User: I'm working from two sequences, a target and a nanobody meant to bind it.
Target, a YlxR domain-containing protein from Halarsenatibacteraceae: MSASPLEECAGCGDLRDEIELMRVVNNKGEVKVDPGSDLPGRGIYLCPQVKCLDLACEKNALKQELKVEITDELYESLVEEIKHG
Starting nanobody: EVQLVESGGGLVQAGGSLRLSCAASGRTISTSLVGWFRQAPGKERTFVARITGRGGSTYYADSVKGRFTISRDNAKNTVYLQMNSLKPEDTAIYYCAARTYSISRGYYVYWGQGTQVTVSS

Here is the predicted structure of the unmutated complex.
Amino acid sequence: MSASPLEECAGCGDLRDEIELMRVVNNKGEVKVDPGSDLPGRGIYLCPQVKCLDLACEKNALKQELKVEITDELYESLVEEIKHG
Amino acid sequence: EVQLVESGGGLVQAGGSLRLSCAASGRTISTSLVGWFRQAPGKERTFVARITGRGGSTYYADSVKGRFTISRDNAKNTVYLQMNSLKPEDTAIYYCAARTYSISRGYYVYWGQGTQVTVSS
Repeated sequence: MSASPLEECAGCGDLRDEIELMRVVNNKGEVKVDPGSDLPGRGIYLCPQVKCLDLACEKNALKQELKVEITDELYESLVEEIKHG
Repeated sequence: EVQLVESGGGLVQAGGSLRLSCAASGRTISTSLVGWFRQAPGKERTFVARITGRGGSTYYADSVKGRFTISRDNAKNTVYLQMNSLKPEDTAIYYCAARTYSISRGYYVYWGQGTQVTVSS
């Protein structure tokens, strides 16, 4: 069987094809959503659901993997990206 | 919105070649992760190849490495899959998908309708 480029959701832990996940990256100190999987830097993957963002925050995955503090402003911006961009 | 239309499928003899096109309309996919997937009759859809946005980095399923090449022509807003040394096992409906970000809609994965590739022995 051919391997898919699977990635793990930092929230729920499910393995999904990377195309189905939201990549969030710390690019030169700025946290961005990376739809092209182009941006250099440390990144995590999340199912595009607020539930999975909340789980990732609870686990400190964003702080640990992205090396950033999770401010209310950052959290709300990621919620916006999940729902409307 | 984004619409993806695959073309280039058809009937070909084993050992032959085809080039599939995934043409996007409505919005550019030049910065999008684009992938090719295939579904053989009675089977689940499986990954074939993908290309990243601006960097153009490629990744292939083991079953097609060395035979298939994914590429991008941003001037035509199109992604291609060049399929060489085709085998009967490559027979499937081939789908393209683009992961894109829209200011109004956020993250979306758009899928094409598929194009049939049939490789006869």
Which part of the target is in play?

Expert: A mixed surface. The target offers acidic residues (E18, E20, D38, E81), oily ones (I19, L21, M22, V33), and loops running through S2 to P5 and D34 to D38. Positions count straight along each chain, not by an antibody scheme. Everything here, poses and outcomes alike, is a model's computed view of the interface and not a laboratory measurement.

User: The first candidate swaps T to N at position 52, G to A at position 53 and I to A at position 103. What did the old residues touch?

Expert: That can't be read, because the model doesn't settle on a placement for the starting nanobody. Positions 52 and 53 are in CDR2, and 103 is in CDR3. Together the swaps are predicted to boost binding, so this candidate becomes the current lead. In its pose, the binder's N52 lies against the target's S37 and hydrogen-bonds to D38. A53 rests on G36, and its backbone hydrogen-bonds with G36 and D38. A103 only grazes H84. A polar asparagine plausibly suits acidic D38, but the three swaps can't be credited separately.

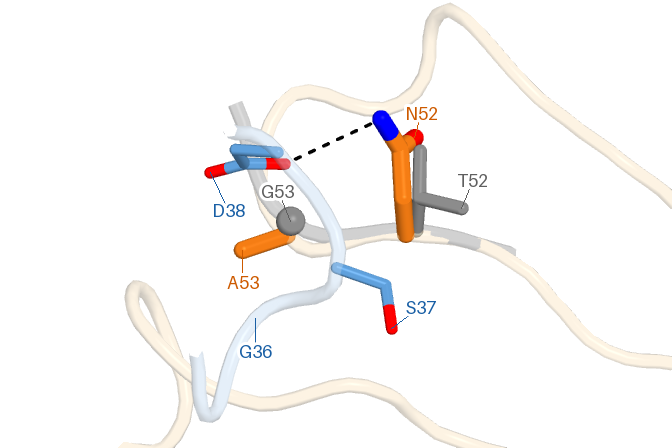
T to N at position 52 and G to A at position 53, near the target's G36, S37 and D38 (old side chains gray, new ones orange, target residues blue). Each close-up shows one of several predicted models, with close polar atoms joined by dashes; only those that persist from model to model count as bonds in the text.

User: Next, in CDR3: R to A at position 105, Y to L at position 107 and V to I at position 109.

Expert: In the lead, the binder's Y107 lies across the target's L21, M22, V33 and P35, and pairs backbone to backbone with E81. R105 brushes H84, and V109 brushes I19 and E20. The trio is predicted to diminish binding, and the lead stays. No trustworthy pose remains, so there are no new contacts to compare. Losing the broad aromatic ring at 107 is a likely factor, though the other two swaps may contribute.

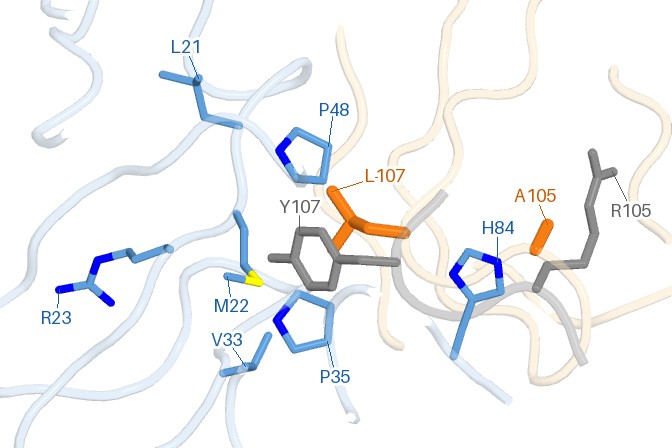
Y to L at position 107 and R to A at position 105, near the target's L21, M22, R23, V33, P35, P48 and H84.

User: What about CDR1, with S to A at position 32 and L to N at position 33?

Expert: The binder's S32 just meets the target's P35 and G36. L33 is more involved: it sits against E18, I19 and G36, and its backbone hydrogen-bonds with that of P35. Binding is predicted to be greatly diminished by this pair, so the lead is kept. The model can no longer place the binder with confidence. One plausible reason is that polar asparagine is a poor replacement for leucine beside oily I19, but S32A was changed too.

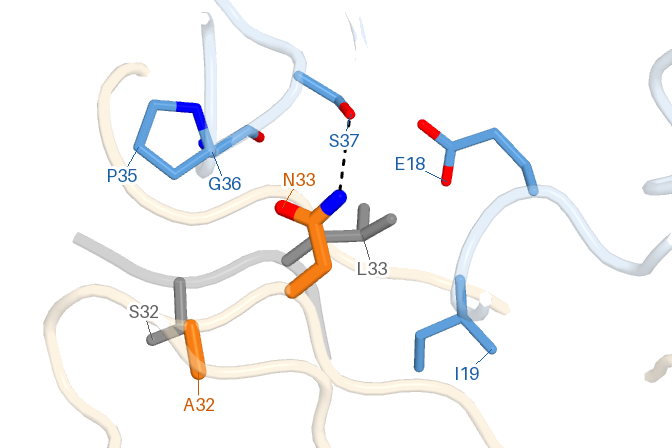
L to N at position 33 and S to A at position 32, near the target's E18, I19, P35, G36 and S37.

User: Now a single swap in CDR3, R to V at position 99.

Expert: The binder's R99 is a busy residue. Its side chain hydrogen-bonds to the target's backbone at E18, L21, D34 and P35, and also to S37, while resting on I19 and P35. Swapping it is predicted to diminish binding, and the lead doesn't change. V99 still rests on I19 and P35, but the hydrogen bonds are gone; the binder's L33 picks up contact with S37. The likely reason is that valine's side chain has no polar group to replace them.

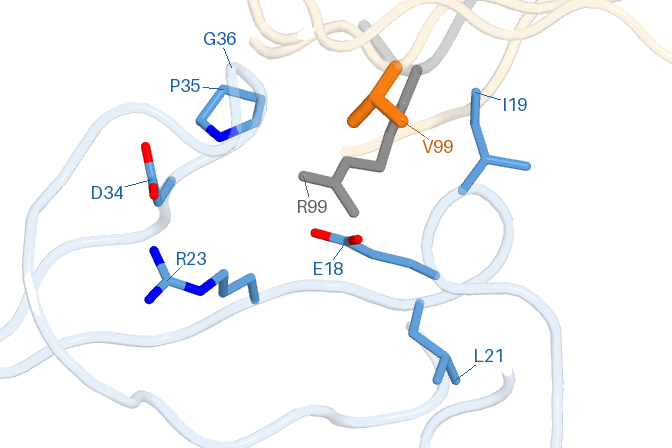
R to V at position 99, near the target's E18, I19, L21, R23, D34, P35 and G36.

User: And R to G at position 99 combined with Y to L at position 101?

Expert: R99 has the role just described, and the binder's Y101, also in CDR3, lies against the target's E81. This candidate is predicted to diminish binding by a large margin, so it isn't carried forward. Its pose can't be trusted, so the new contacts are unknown. Glycine has no side chain with which to replace arginine's polar or oily contacts, which may explain much of the loss, but the share due to Y101L is unresolved.

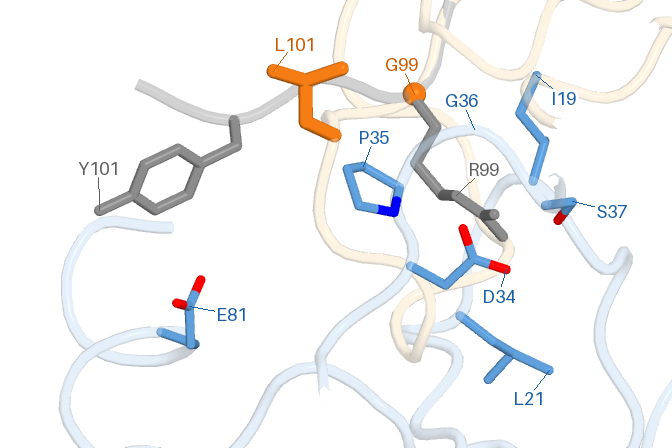
R to G at position 99 and Y to L at position 101, laid onto the earlier design's pose, near the target's I19, L21, D34, P35, G36, S37 and E81.

User: Try position 107 alone, then: Y to T.

Expert: Y107 still covers the target's L21, M22, V33 and P35, with its backbone paired to E81. Here the predicted effect is to diminish binding greatly, and the lead stands. With no other swap involved, the loss belongs to this position. The model finds no dependable placement to show what T107 touches; presumably a small, polar side chain can't cover an oily patch that an aromatic ring could.

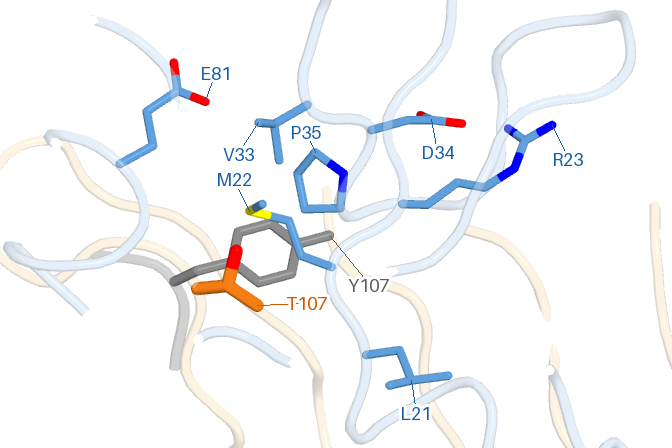
Y to T at position 107, near the target's L21, M22, R23, V33, D34, P35 and E81.

User: Back in CDR2, R to N at position 54?

Expert: The binder's R54 leans on the target's D38, and its backbone hydrogen-bonds there. The swap is predicted to leave binding about unchanged, so the lead is retained. N54 makes the same contacts with D38. That fits the outcome: the hydrogen bond comes from the backbone, which both residues have, and asparagine is still polar beside the acid.

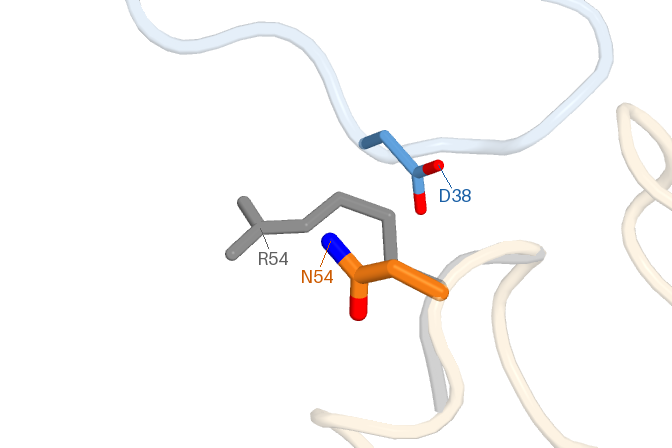
R to N at position 54, near the target's D38.

User: What if CDR3 takes Y to E at position 101 and S to A at position 104?

Expert: In the lead, Y101 rests on the target's E81 and S104 skims H84. Together the swaps are predicted to diminish binding, and the lead holds. The whole pose shifts, and neither new residue keeps a lasting contact. In CDR1, the binder's T31 loses its backbone pairing with G36, and L33 loses its hold on E18 and P35. An acid at 101 would probably be repelled by acidic E81, though S104A can't be ruled out as a contributor.

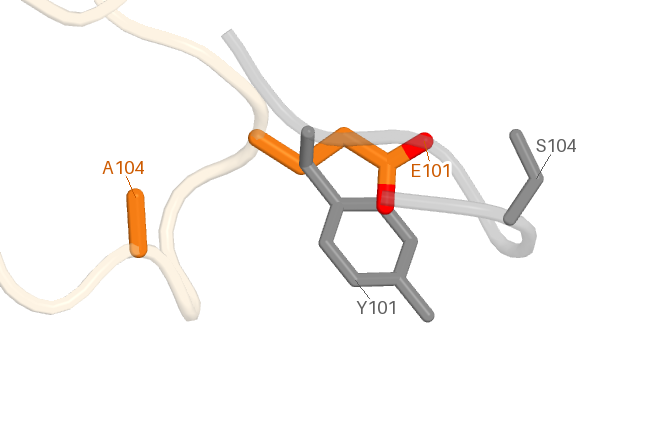
Y to E at position 101 and S to A at position 104, with the old binder laid onto the new pose and no target residue close enough to be drawn.

User: Another trio: A to N at position 53, A to I at position 103 and G to R at position 106.

Expert: The binder's A53 sits on the target's G36, with backbone hydrogen bonds to G36 and D38. In CDR3, A103 grazes H84, while G106 grazes E81 and H84. The trio is predicted to cut binding greatly, so the lead remains. The pose becomes unreliable. All three swaps bring in larger side chains, so crowding is a reasonable guess, but nothing here shows which one matters most.

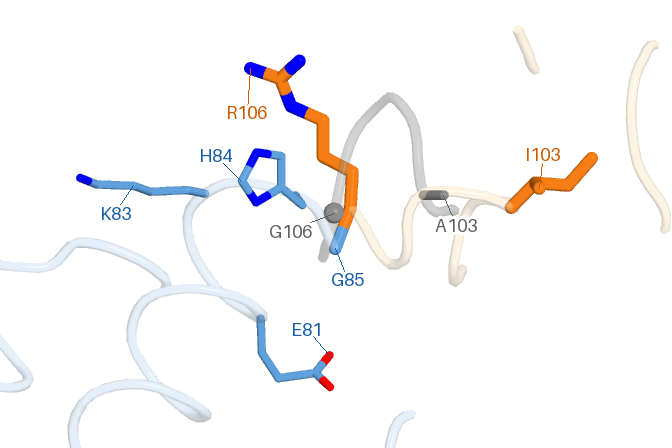
G to R at position 106 and A to I at position 103, near the target's E81, K83, H84 and G85.

User: Does A to N at position 53 look different when paired with S to D at position 104?

Expert: The old contacts are the same: A53 against the target's G36, with its backbone bonded to G36 and D38, and S104 lightly touching H84. Again, a large drop in binding is predicted, and the lead is unchanged. No firm pose comes out of it. Asparagine at 53 is now common to two poor candidates, which hints that a bulkier side chain is unwelcome beside G36, but it hasn't been tested alone.

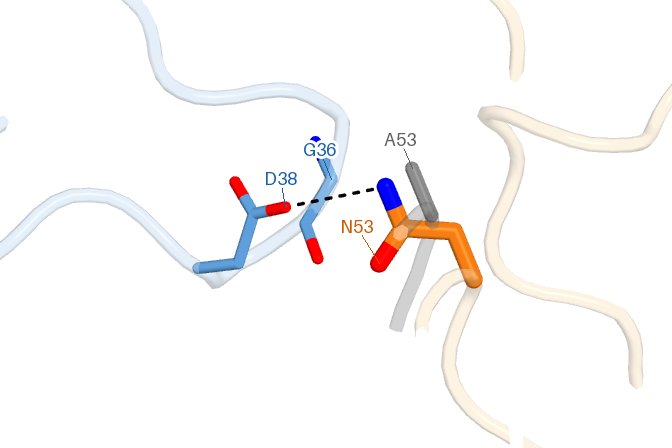
A to N at position 53, near the target's G36 and D38.

User: Return to position 107, this time with Y to F.

Expert: Y107 touches the target's L21, M22, V33 and P35 and pairs with the backbone of E81. This one swap is predicted to boost binding, and F107 enters the current lead. The new residue keeps M22, V33, P35 and the E81 pairing, but gives up L21. The contact list alone doesn't explain a gain. A plausible reason is that phenylalanine, without tyrosine's hydroxyl, is better suited to oily surroundings.

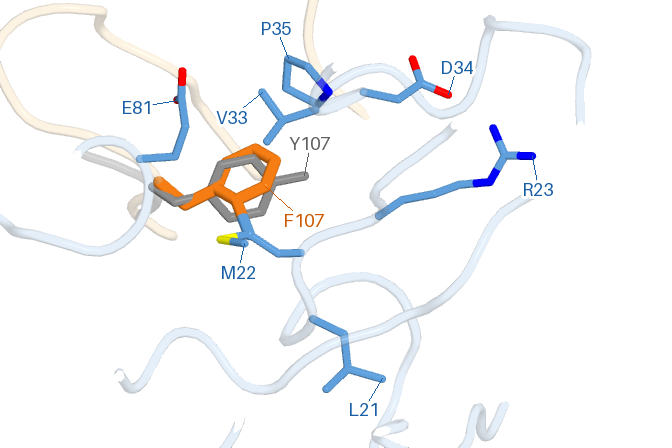
Y to F at position 107, near the target's L21, M22, R23, V33, D34, P35 and E81.

User: What about putting tyrosine back, F to Y at position 107, along with R to M at position 105?

Expert: F107 has the contacts just listed, and the binder's R105 lightly touches the target's K83, H84 and G85. The pair is predicted to diminish binding, so F107 and R105 stay in the lead. M105 still skims H84 and G85. Y107 keeps the E81 pairing and actually reaches more residues, adding L21 and P48, so the contacts don't account for the loss. It does agree with the earlier preference for phenylalanine, while the effect of R105M stays unknown.

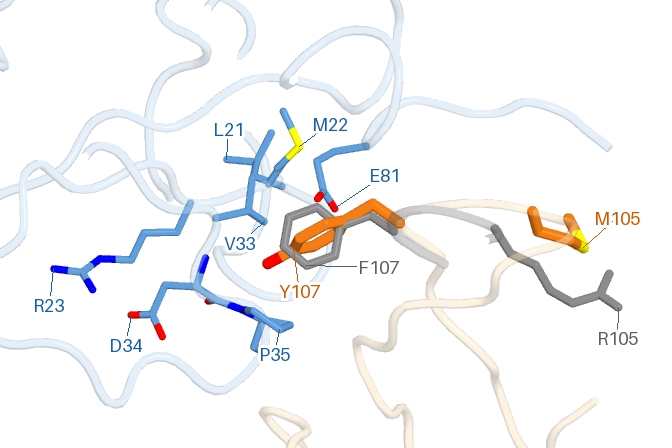
F to Y at position 107 and R to M at position 105, near the target's L21, M22, R23, V33, D34, P35 and E81.

User: Now A to D at position 97, Y to S at position 101 and F to L at position 107, all in CDR3.

Expert: In this lead, Y101 rests on the target's V33 and P35 as well as E81. F107 covers M22, V33 and P35 and pairs with E81, while A97 grazes I19. The three swaps are predicted to diminish binding greatly, leaving the lead in place. The model has no secure pose for them. Two aromatic rings vanish and an acid arrives near oily I19; any of these could hurt, and this candidate can't separate them.

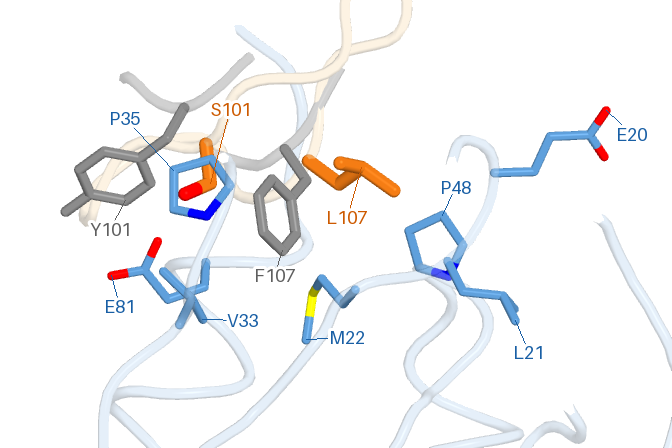
F to L at position 107 and Y to S at position 101, laid onto the earlier design's pose, near the target's E20, L21, M22, V33, P35, P48 and E81.

User: Then R to G at position 50, Y to I at position 59 and T to R at position 100?

Expert: The binder's R50, in CDR2, forms a salt bridge with the target's E18. Y59, also in CDR2, lies on S4 and P5, and its side chain hydrogen-bonds to the backbone of S4. T100, in CDR3, grazes P35. A large loss of binding is predicted, and the lead survives. The placement is no longer credible. Glycine can't replace arginine's charge opposite E18, a likely cost, but the other two swaps may share the blame.

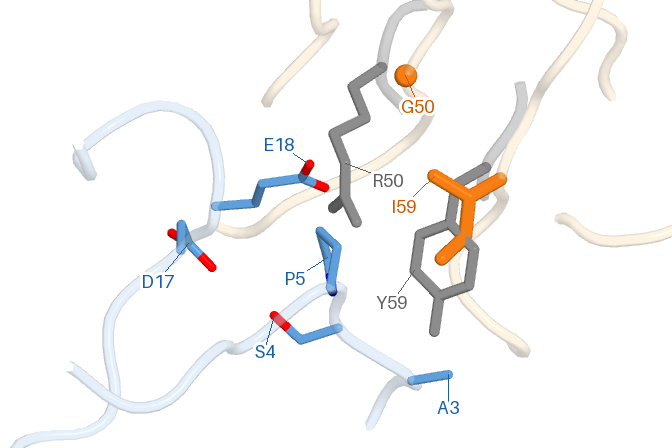
Y to I at position 59 and R to G at position 50, near the target's A3, S4, P5, D17 and E18.

User: Can we see F to L at position 107 by itself?

Expert: Yes. F107 spans the target's M22, V33 and P35, with its backbone paired to E81. Alone, the swap is predicted to diminish binding, so phenylalanine stays. L107 keeps the E81 pairing and M22 but loses V33 and P35. Leucine is oily too, so the likely shortfall is its smaller, non-aromatic side chain.

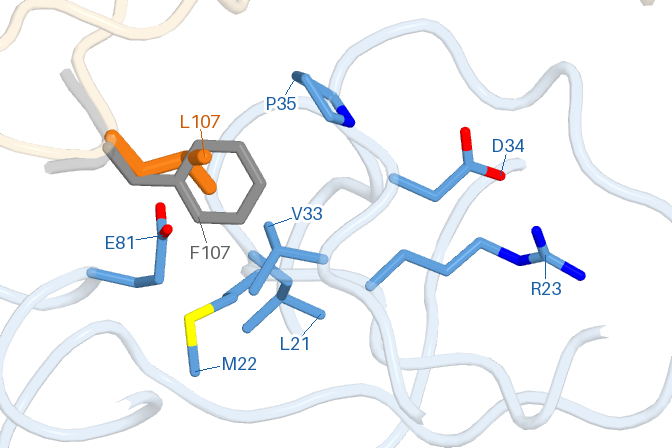
F to L at position 107, near the target's L21, M22, R23, V33, D34, P35 and E81.

User: And Y to S at position 101 by itself?

Expert: Y101 rests on the target's V33, P35 and E81. Replacing it is predicted to diminish binding, and the lead keeps its tyrosine. S101 gains a hydrogen bond to E81 and still meets P35, but it loses V33. Nearby, the binder's N52 trades its bond to D38 for one to the backbone of S37, and A53 loses its backbone bond to D38 while resting against that residue. Serine is probably too small to cover what tyrosine covered.

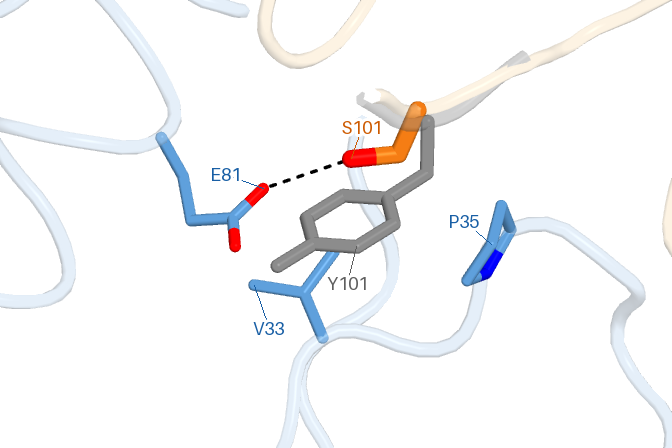
Y to S at position 101, near the target's V33, P35 and E81.

User: Next, Y to F at position 59 together with Y to Q at position 101.

Expert: Y59 touches the target's S4 and P5 and bonds to the backbone of S4, while Y101 rests on V33, P35 and E81. The pair is predicted to boost binding, and both swaps join the current lead. F59 gives up the hydrogen bond but now touches A3 along with S4 and P5. Q101 keeps all of Y101's neighbors and adds hydrogen bonds to E81, both to its backbone and beyond it. The binder's D62 also gains one to S2. Glutamine's polar yet uncharged side chain plausibly suits E81, but the gain can't be divided between the two swaps.

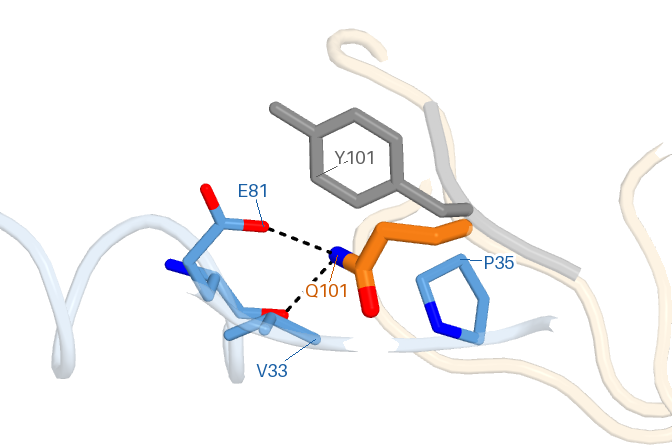
Y to Q at position 101, near the target's V33, P35 and E81.

User: So which design comes out on top, and how does it compare with the start?

Expert: This lead is the overall best. It carries N52, A53, F59, Q101, A103 and F107, and its binding is predicted to be far better than the start's. The model is only moderately confident in the interface, and whether it binds in reality is unknown.
Final nanobody: EVQLVESGGGLVQAGGSLRLSCAASGRTISTSLVGWFRQAPGKERTFVARINARGGSTFYADSVKGRFTISRDNAKNTVYLQMNSLKPEDTAIYYCAARTQSASRGFYVYWGQGTQVTVSS

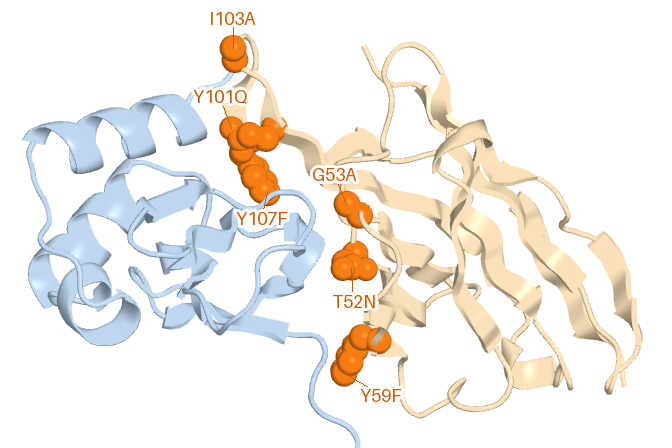
The whole final complex, with the target pale blue, the binder pale orange and the side chains that differ from the start shown as orange spheres.

User: What does this target want from a binder?

Expert: The predictions favor a large, oily aromatic at binder position 107, over the target's L21 and M22. Phenylalanine is preferred to tyrosine, leucine is weaker, and threonine is a poor choice. At 99 they favor arginine, whose side chain reaches the target's backbone and S37; valine keeps only the oily contacts.

At 101, the side chain should reach V33 and P35 and also get along with E81. Glutamine does both, though its gain came alongside F59. Serine falls short, and an acid looks unwise next to E81.

Other preferences are less certain, because the swaps came in groups. They favor leucine at 33 near I19, arginine at 50 opposite E18, an aromatic at 59 over S4 and P5, and asparagine at 52 near D38. Small residues seem best at 53, beside G36, and at 106. Position 54 is forgiving, with arginine and asparagine about equal.

In short, the predictions favor oily aromatics over the oily patch, and polar or positively charged side chains where the target is acidic or exposes its backbone. They advise against added acids near E81 and added bulk beside G36.